A binder for this site on the antirestriction protein from Oxalobacteraceae has to cover exposed hydrophobic side chains while accommodating the charged groups around them. Burying the first releases water, but burying the second costs their hydration. Our candidate is a 94-residue minibinder that approaches with helices 1 and 4. All structures here are computed, and every verdict on binding comes from a prediction of the interface rather than a measurement.

Target: MEDSNVLQLCAAGSGAGIVARKVTDEQERMLCLPRVGGARFPLLEPTVYGVMGEICASYDGGYWDFYTLSNGGFYMAPASEQVFHLCCDNYFERDVSADTAGLIATAYAYSELSFDAHGAPFARAYERLTAYIRQRADAASIYAALD

Starting binder: MDKEFEERFEAAAIALLDILEYYLEINKNDEINEVFEEWKEEIREIAENPDEESFEKLKKIAREAYDFIGEYYDDEKEELILKYLKRLLKFLDQ

Predicted starting complex, target first:
């Protein structure tokens, strides 16, 4: 296996699993974002937080962990042991982990930002994130939220 | 120079270039555009030879951009730019 710290290893047991790695250096957190969003990278964090506020009535802020994916993808998730009750416009309603909530909120943000005139980096980020989501044990739940 | 320094330099240069480009996209002043394009050109030039002198030049440009934007900003997009410039300056002062 590629990394023993990955919470969900290869979903299908294939040898080509995508590995998530938490960014632990506070200074390197700043530098992850330009690689994701190019010149529009300053919009990413506010959009993710805004989405989370829209889909989770109890969300009141807090610190988020950043994760890089071995396929070049990226996501962020609340640094919390809390369970989040999500209520999406497509009638998805469920209690999920902070990690799952982060994946959903990040995917929504990428979709929203991809409509920007310079949104191509976010469309690519969405594709890389969904490739990671596809291999996860909770993939069906996440896709239900994103549908 | 070690590999860690070169990687840090390159990452910081990319971040600064992206920040400057975002500012150019949201402002409409030709004099500002000229100054910012000159900064972008200088960043690209110093990135070809990353060393301590080039790193100090990068810090100077980042600080100058921060001061310039901070003096006249008045909307959320410019506040966002200043937030990331401040984070970058903090990184560069390490």
């Amino acid at each position: 296996m590629e990394d023993s710290n990955v919470l969900q290893l290869c979903a299908a047991g294939s040898g080509a699993g995508i590995v998530a790695r938490k960014v632990t250096d506070e200074q390197e957190r700043m530098l992850c974002l330009p690689r994701v969003g190019g010149a529009r990278f300053p919009l990413l964090e506010p959009t993710v937080y805004g989405v989370m506020g829209e889909i989770c009535a109890s969300y009141d802020g807090g610190y988020w962990d950043f994760y890089t994916l071995s396929n070049g993808g990226f996501y962020m998730a609340p640094a919390s042991e809390q369970v989040f009750h999500l209520c999406c416009d497509n009638y998805f309603e469920r209690d999920v982990s902070a990690d799952t909530a982060g994946l959903i909120a990040t995917a929504y943000a990428y979709s929203e930002l991809s409509f920007d005139a310079h949104g191509a980096p976010f469309a690519r980020a969405y594709e890389r994130l969904t490739a990671y989501i596809r291999q996860r044990a909770d993939a069906a739940s996440i896709y239900a939220a994103l549908d | 120079m070690d590999k860690e320094f070169e990687e840090r330099f390159e990452a910081a240069a990319i971040a600064l270039l992206d920040i400057l480009e975002y500012y150019l996209e949201i402002n409409k002043n030709d004099e500002i555009n000229e100054v910012f394009e000159e900064w972008k050109e200088e960043i690209r030039e110093i990135a070809e030879n990353p060393d301590e002198e080039s790193f100090e030049k990068l810090k100077k440009i980042a600080r100058e951009a921060y001061d310039f934007i901070g003096e006249y900003y008045d909307d959320e997009k410019e506040e966002l730019i200043l937030k990331y410039l401040k984070r970058l300056l903090k990184f560069l002062d390490q």

Each variant is compared with the template, the best design so far. Swaps are always in the binder.

## Variant 1: I19→F

I19→F gives a large predicted loss. In the template, I19 on helix 1 rests against the target's F41; with phenylalanine there, the binder cannot be placed reliably. A second aromatic ring might look like a natural partner, but it probably needs more room than this spot offers.

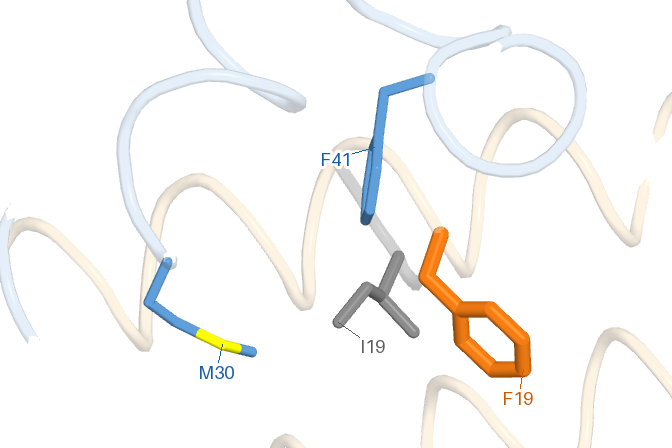
I19→F near target M30 and F41, with the old side chain gray, the new one orange and target residues blue. Here and below, any dashes link polar atoms that lie close in one sampled model; the description keeps to bonds found in a majority of the models.

## Variant 2: A12→V and Y84→V

Together, A12→V and Y84→V score far below the template. A12 only grazes target L31, whereas Y84, on helix 4, lies against target M30, L33, F41 and P42 and hydrogen-bonds to E45. The variant has no dependable placement. Valine lacks both tyrosine's reach and its hydroxyl, making that swap the likelier cause, though the two are not separated.

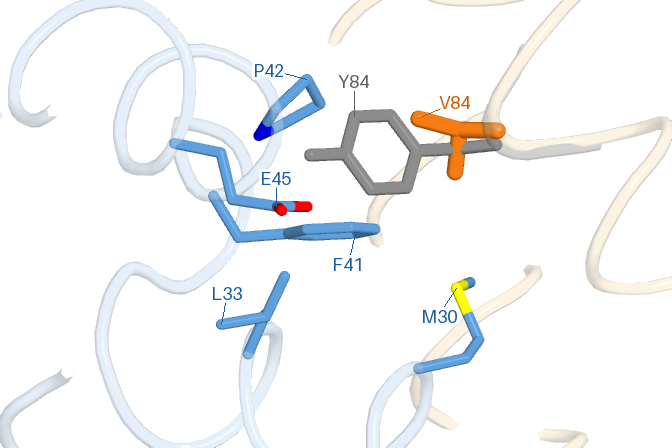
Y84→V laid onto the template's pose, with target M30, L33, F41, P42 and E45.

## Variant 3: K90→D

K90→D is predicted to be harmless, though no improvement. Both side chains merely brush target Q27 from helix 4, so the reversed charge presumably stays mostly in water. The template keeps lysine.

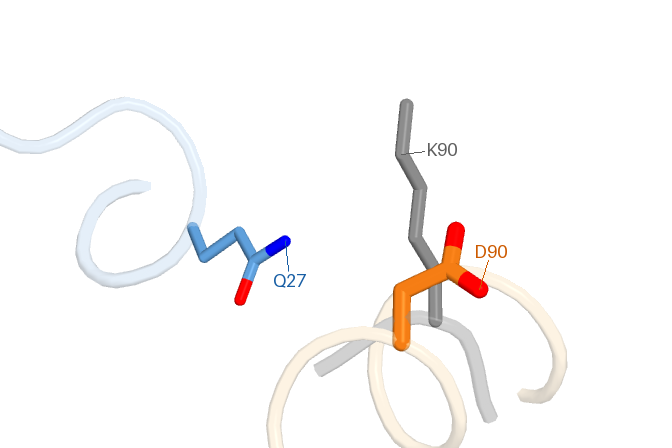
K90→D beside target Q27.

## Variant 4: Q94→G

Q94→G scores level with the template. The terminal glutamine leans on target Q27, and glycine hardly reaches it. That contact seems to be worth little, as is common at a chain end, and the swap is not kept.

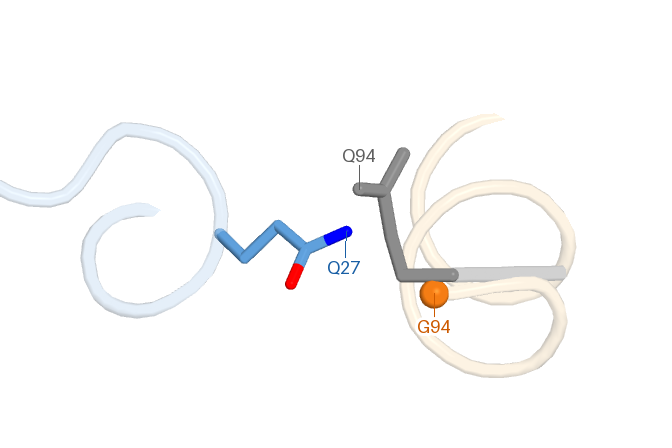
Q94→G beside target Q27.

## Variant 5: E25→Q

E25→Q brings a predicted gain and becomes the template. On helix 1, a salt bridge to target R40 gives way to a hydrogen bond with the same arginine and a new contact with target H118, while binder Y84 loses touch with target L33. A neutral amide may suit this spot because it still bonds to arginine but is cheaper to dehydrate than a carboxylate.

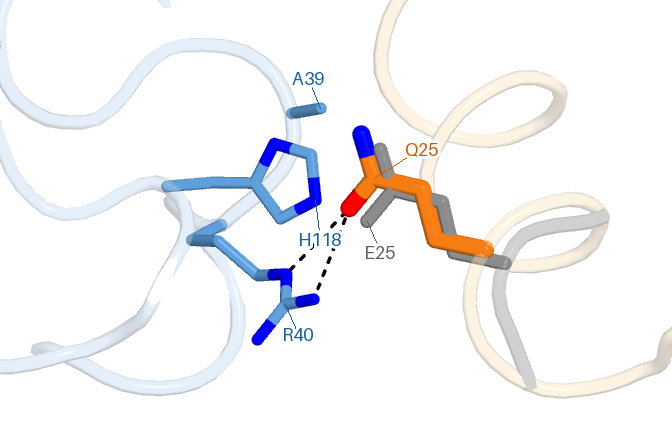
E25→Q with target A39, R40 and H118.

## Variant 6: A11→R and A15→L

The pairing of A11→R and A15→L is predicted to be very harmful. Both helix 1 alanines sit lightly against target L31, and A15 also skims P34 and F41. The variant yields no trustworthy complex. The larger side chains may hold the helix off the surface, or arginine may put charge against a hydrophobic patch.

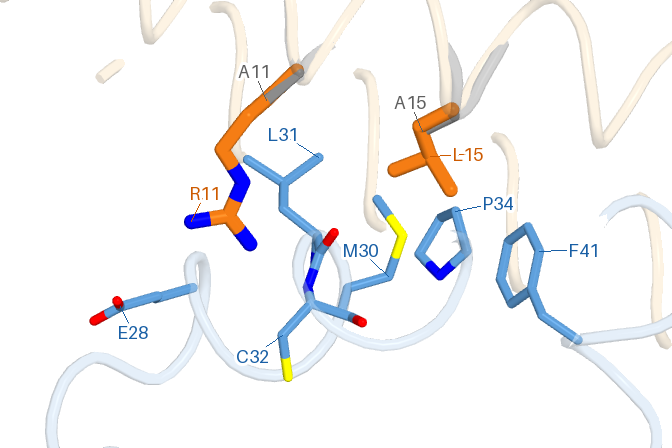
A11→R and A15→L laid onto the template's pose, with target E28, M30, L31, C32, P34 and F41.

## Variant 7: A15→L and L80→I

Combining A15→L with L80→I also produces a large predicted loss, again without a reliable placement. In the template, L80 on helix 4 covers target P42, L43 and P46, and isoleucine's earlier branch could spoil that fit. Leucine at 15 is common to this variant and the previous one, which suggests crowding there without proving it.

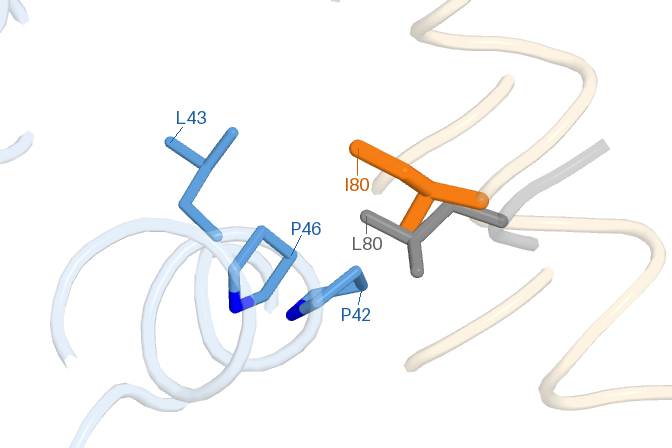
L80→I with target P42, L43 and P46.

## Variant 8: E7→R

E7→R scores far below the template. E7, early in helix 1, has no consistent partner on the target, yet with arginine the binder's placement becomes uncertain. The contacts do not explain this.

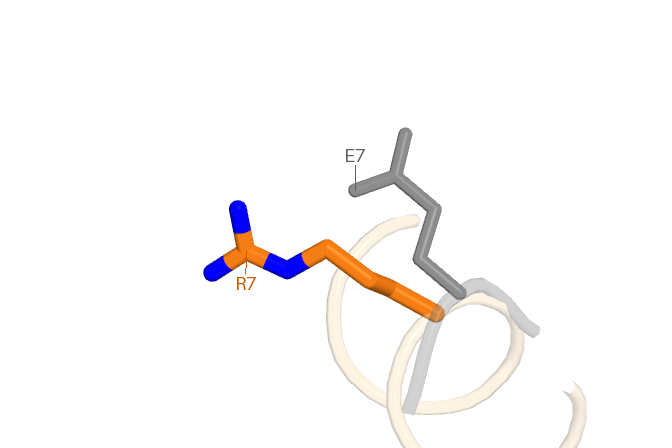
E7→R laid onto the template's pose, with no target residue close enough to draw.

## Variant 9: Y22→F

Y22→F is predicted to be helpful and is carried forward. This helix 1 ring lies against target A39, R40, P42 and L43 both before and after. Tyrosine's hydroxyl has no evident bonding partner on the target, so removing it plausibly avoids burying an unsatisfied polar group. The gain comes even though binder K77 now sits near the like-charged R40.

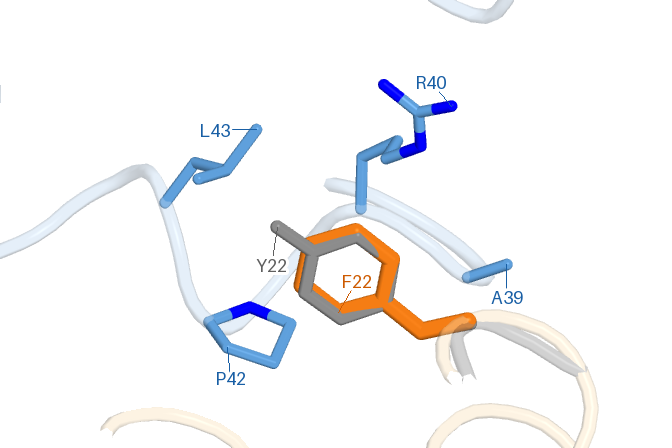
Y22→F with target A39, R40, P42 and L43.

## Variant 10: D18→A and I19→L

With D18→A and I19→L, the design scores above the template and replaces it. D18 touches target G38, A39 and F41, while alanine keeps only F41; leucine at 19 meets F41 just as isoleucine does. Binder Q94 loses a hydrogen bond to target Q27. Taking a carboxylate away from an aromatic face could help, as could leucine's shape or the stronger helical preference of both new residues, so the credit stays with the pair.

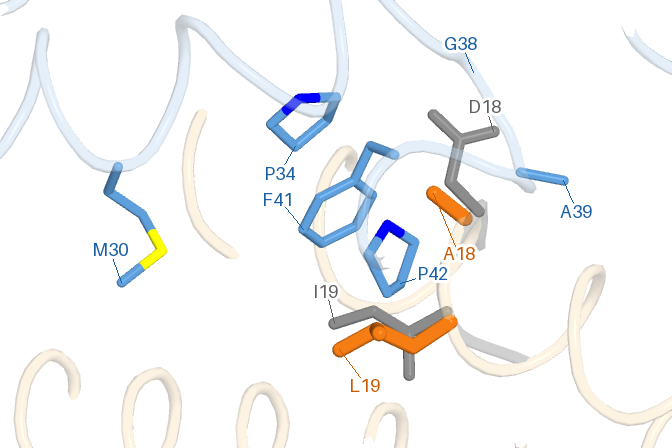
D18→A and I19→L with target M30, P34, G38, A39, F41 and P42.

## Variant 11: E7→R and A15→T

E7→R with A15→T gives a predicted gain, and both enter the template. Where E7 now grazes target Q27, arginine forms a salt bridge with target D25. Threonine turns alanine's glancing contacts with target M30 and F41 into firmer ones, perhaps filling space that leucine would overfill. Binder I14 also settles onto target P34, while A11 leaves L31.

Alone on an earlier template, E7→R gives a large predicted loss. Its effect therefore seems to depend on its surroundings, and neither swap can claim this gain by itself.

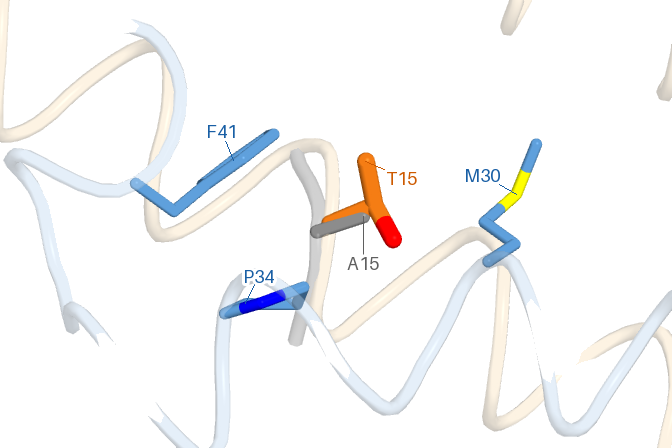
A15→T with target M30, P34 and F41.

## Variant 12: A18→L and Q25→D

A large predicted loss follows A18→L and Q25→D. Leucine extends beyond target F41 to P34, G38 and A39. Aspartate restores a salt bridge to target R40 but gives up H118. Binder A11 regains target L31 as I14 loses P34, hinting that helix 1 is nudged. Either bulk at 18 or a returning acid at 25 could be responsible; a broader contact is not necessarily a better one.

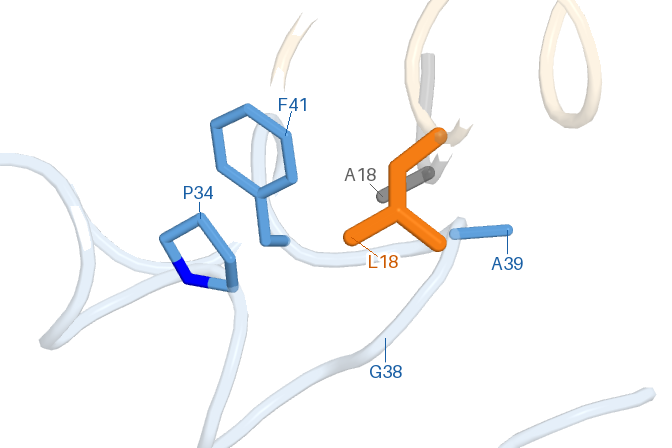
A18→L with target P34, G38, A39 and F41.

## Variant 13: Y84→A

Y84→A is predicted to be very harmful. The tyrosine's contacts with target F41 and P42 and its hydrogen bond to E45 disappear, and the binder shifts, leaving alanine against target L43. This single swap isolates Y84, which appears to hold helix 4 in register.

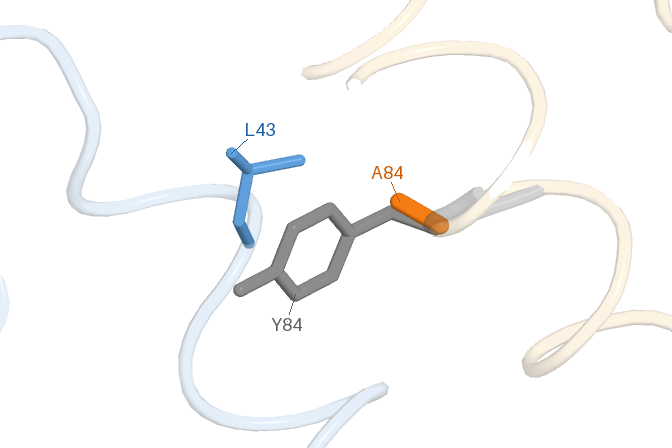
Y84→A with target L43, the old binder laid onto the new pose.

## Variant 14: A18→D and Y84→Q

A18→D and Y84→Q put the design far below the template, with no credible placement. Both original residues touch target F41, and both replacements are polar. Glutamine could in principle bond to target E45 but offers no ring for F41 and P42. Since earlier templates tolerate D18, I suspect the missing tyrosine more.

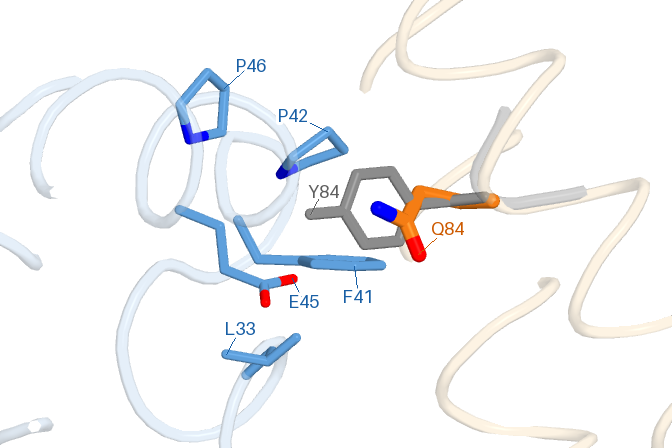
Y84→Q laid onto the template's pose, with target L33, F41, P42, E45 and P46.

## Variant 15: Y84→F and L88→F

For Y84→F with L88→F there is a predicted loss, milder than in the other variants that replace Y84. F84 keeps target F41 and P42 but cannot hydrogen-bond to E45, and F88 touches target M30 as leucine does. Helix 1 also rearranges: R7 loses its salt bridge to target D25, and A11 and T15 take over from I14 on target L31 and P34. The missing hydroxyl and the added bulk are both plausible causes.

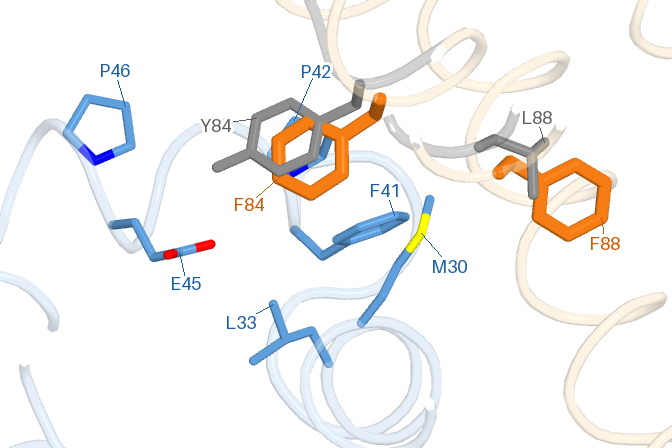
Y84→F and L88→F with target M30, L33, F41, P42, E45 and P46.

## Variant 16: Q94→R

Q94→R is predicted to be neutral. A hydrogen bond to target E26 becomes a salt bridge, probably too exposed to add much. As with glycine, the terminus seems indifferent, and the template stays.

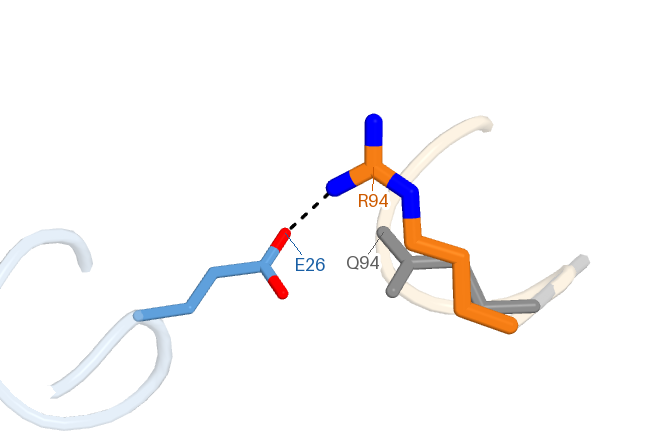
Q94→R beside target E26.

## What this target wants

The best design overall is variant 11, carrying E7→R, A15→T, D18→A, I19→L, Y22→F and E25→Q. It scores far above the starting binder, and its interface is predicted with confidence.

Final binder: MDKEFERRFEAAAITLLALLEFYLQINKNDEINEVFEEWKEEIREIAENPDEESFEKLKKIAREAYDFIGEYYDDEKEELILKYLKRLLKFLDQ

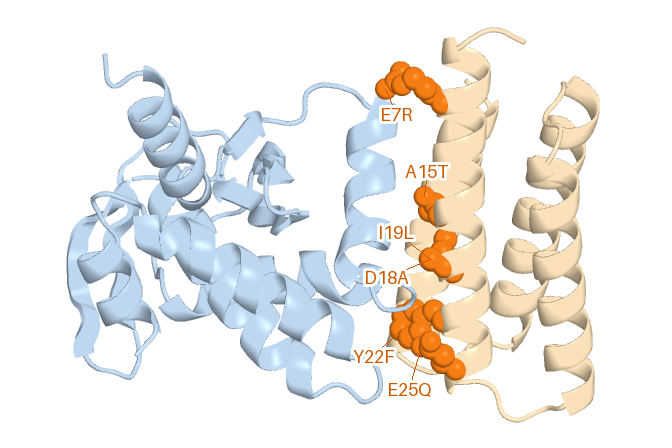
The final complex, with the target pale blue, the binder pale orange and side chains that differ from the start as orange spheres.

The predictions favor a closely fitted, largely nonpolar surface around target F41 and P42. On binder helix 1, that means small residues at 15 and 18, an aliphatic one at 19 and phenylalanine at 22. On helix 4, they favor tyrosine at 84, whose ring covers the patch while its hydroxyl reaches target E45. Binder L80, L88 and F91 extend the cover toward target P46 and M30, although none is tested alone.

At the rim, they favor neutral glutamine at 25 against target R40 and H118. Arginine at 7, facing target D25, is supported only alongside T15 in the later template, while positions 90 and 94 tolerate the swaps tried. The predictions argue against losing Y84 or placing a ring at 19, and, less cleanly, against leucine at 15 or 18. An extra salt bridge is not in itself a reason to expect tighter binding.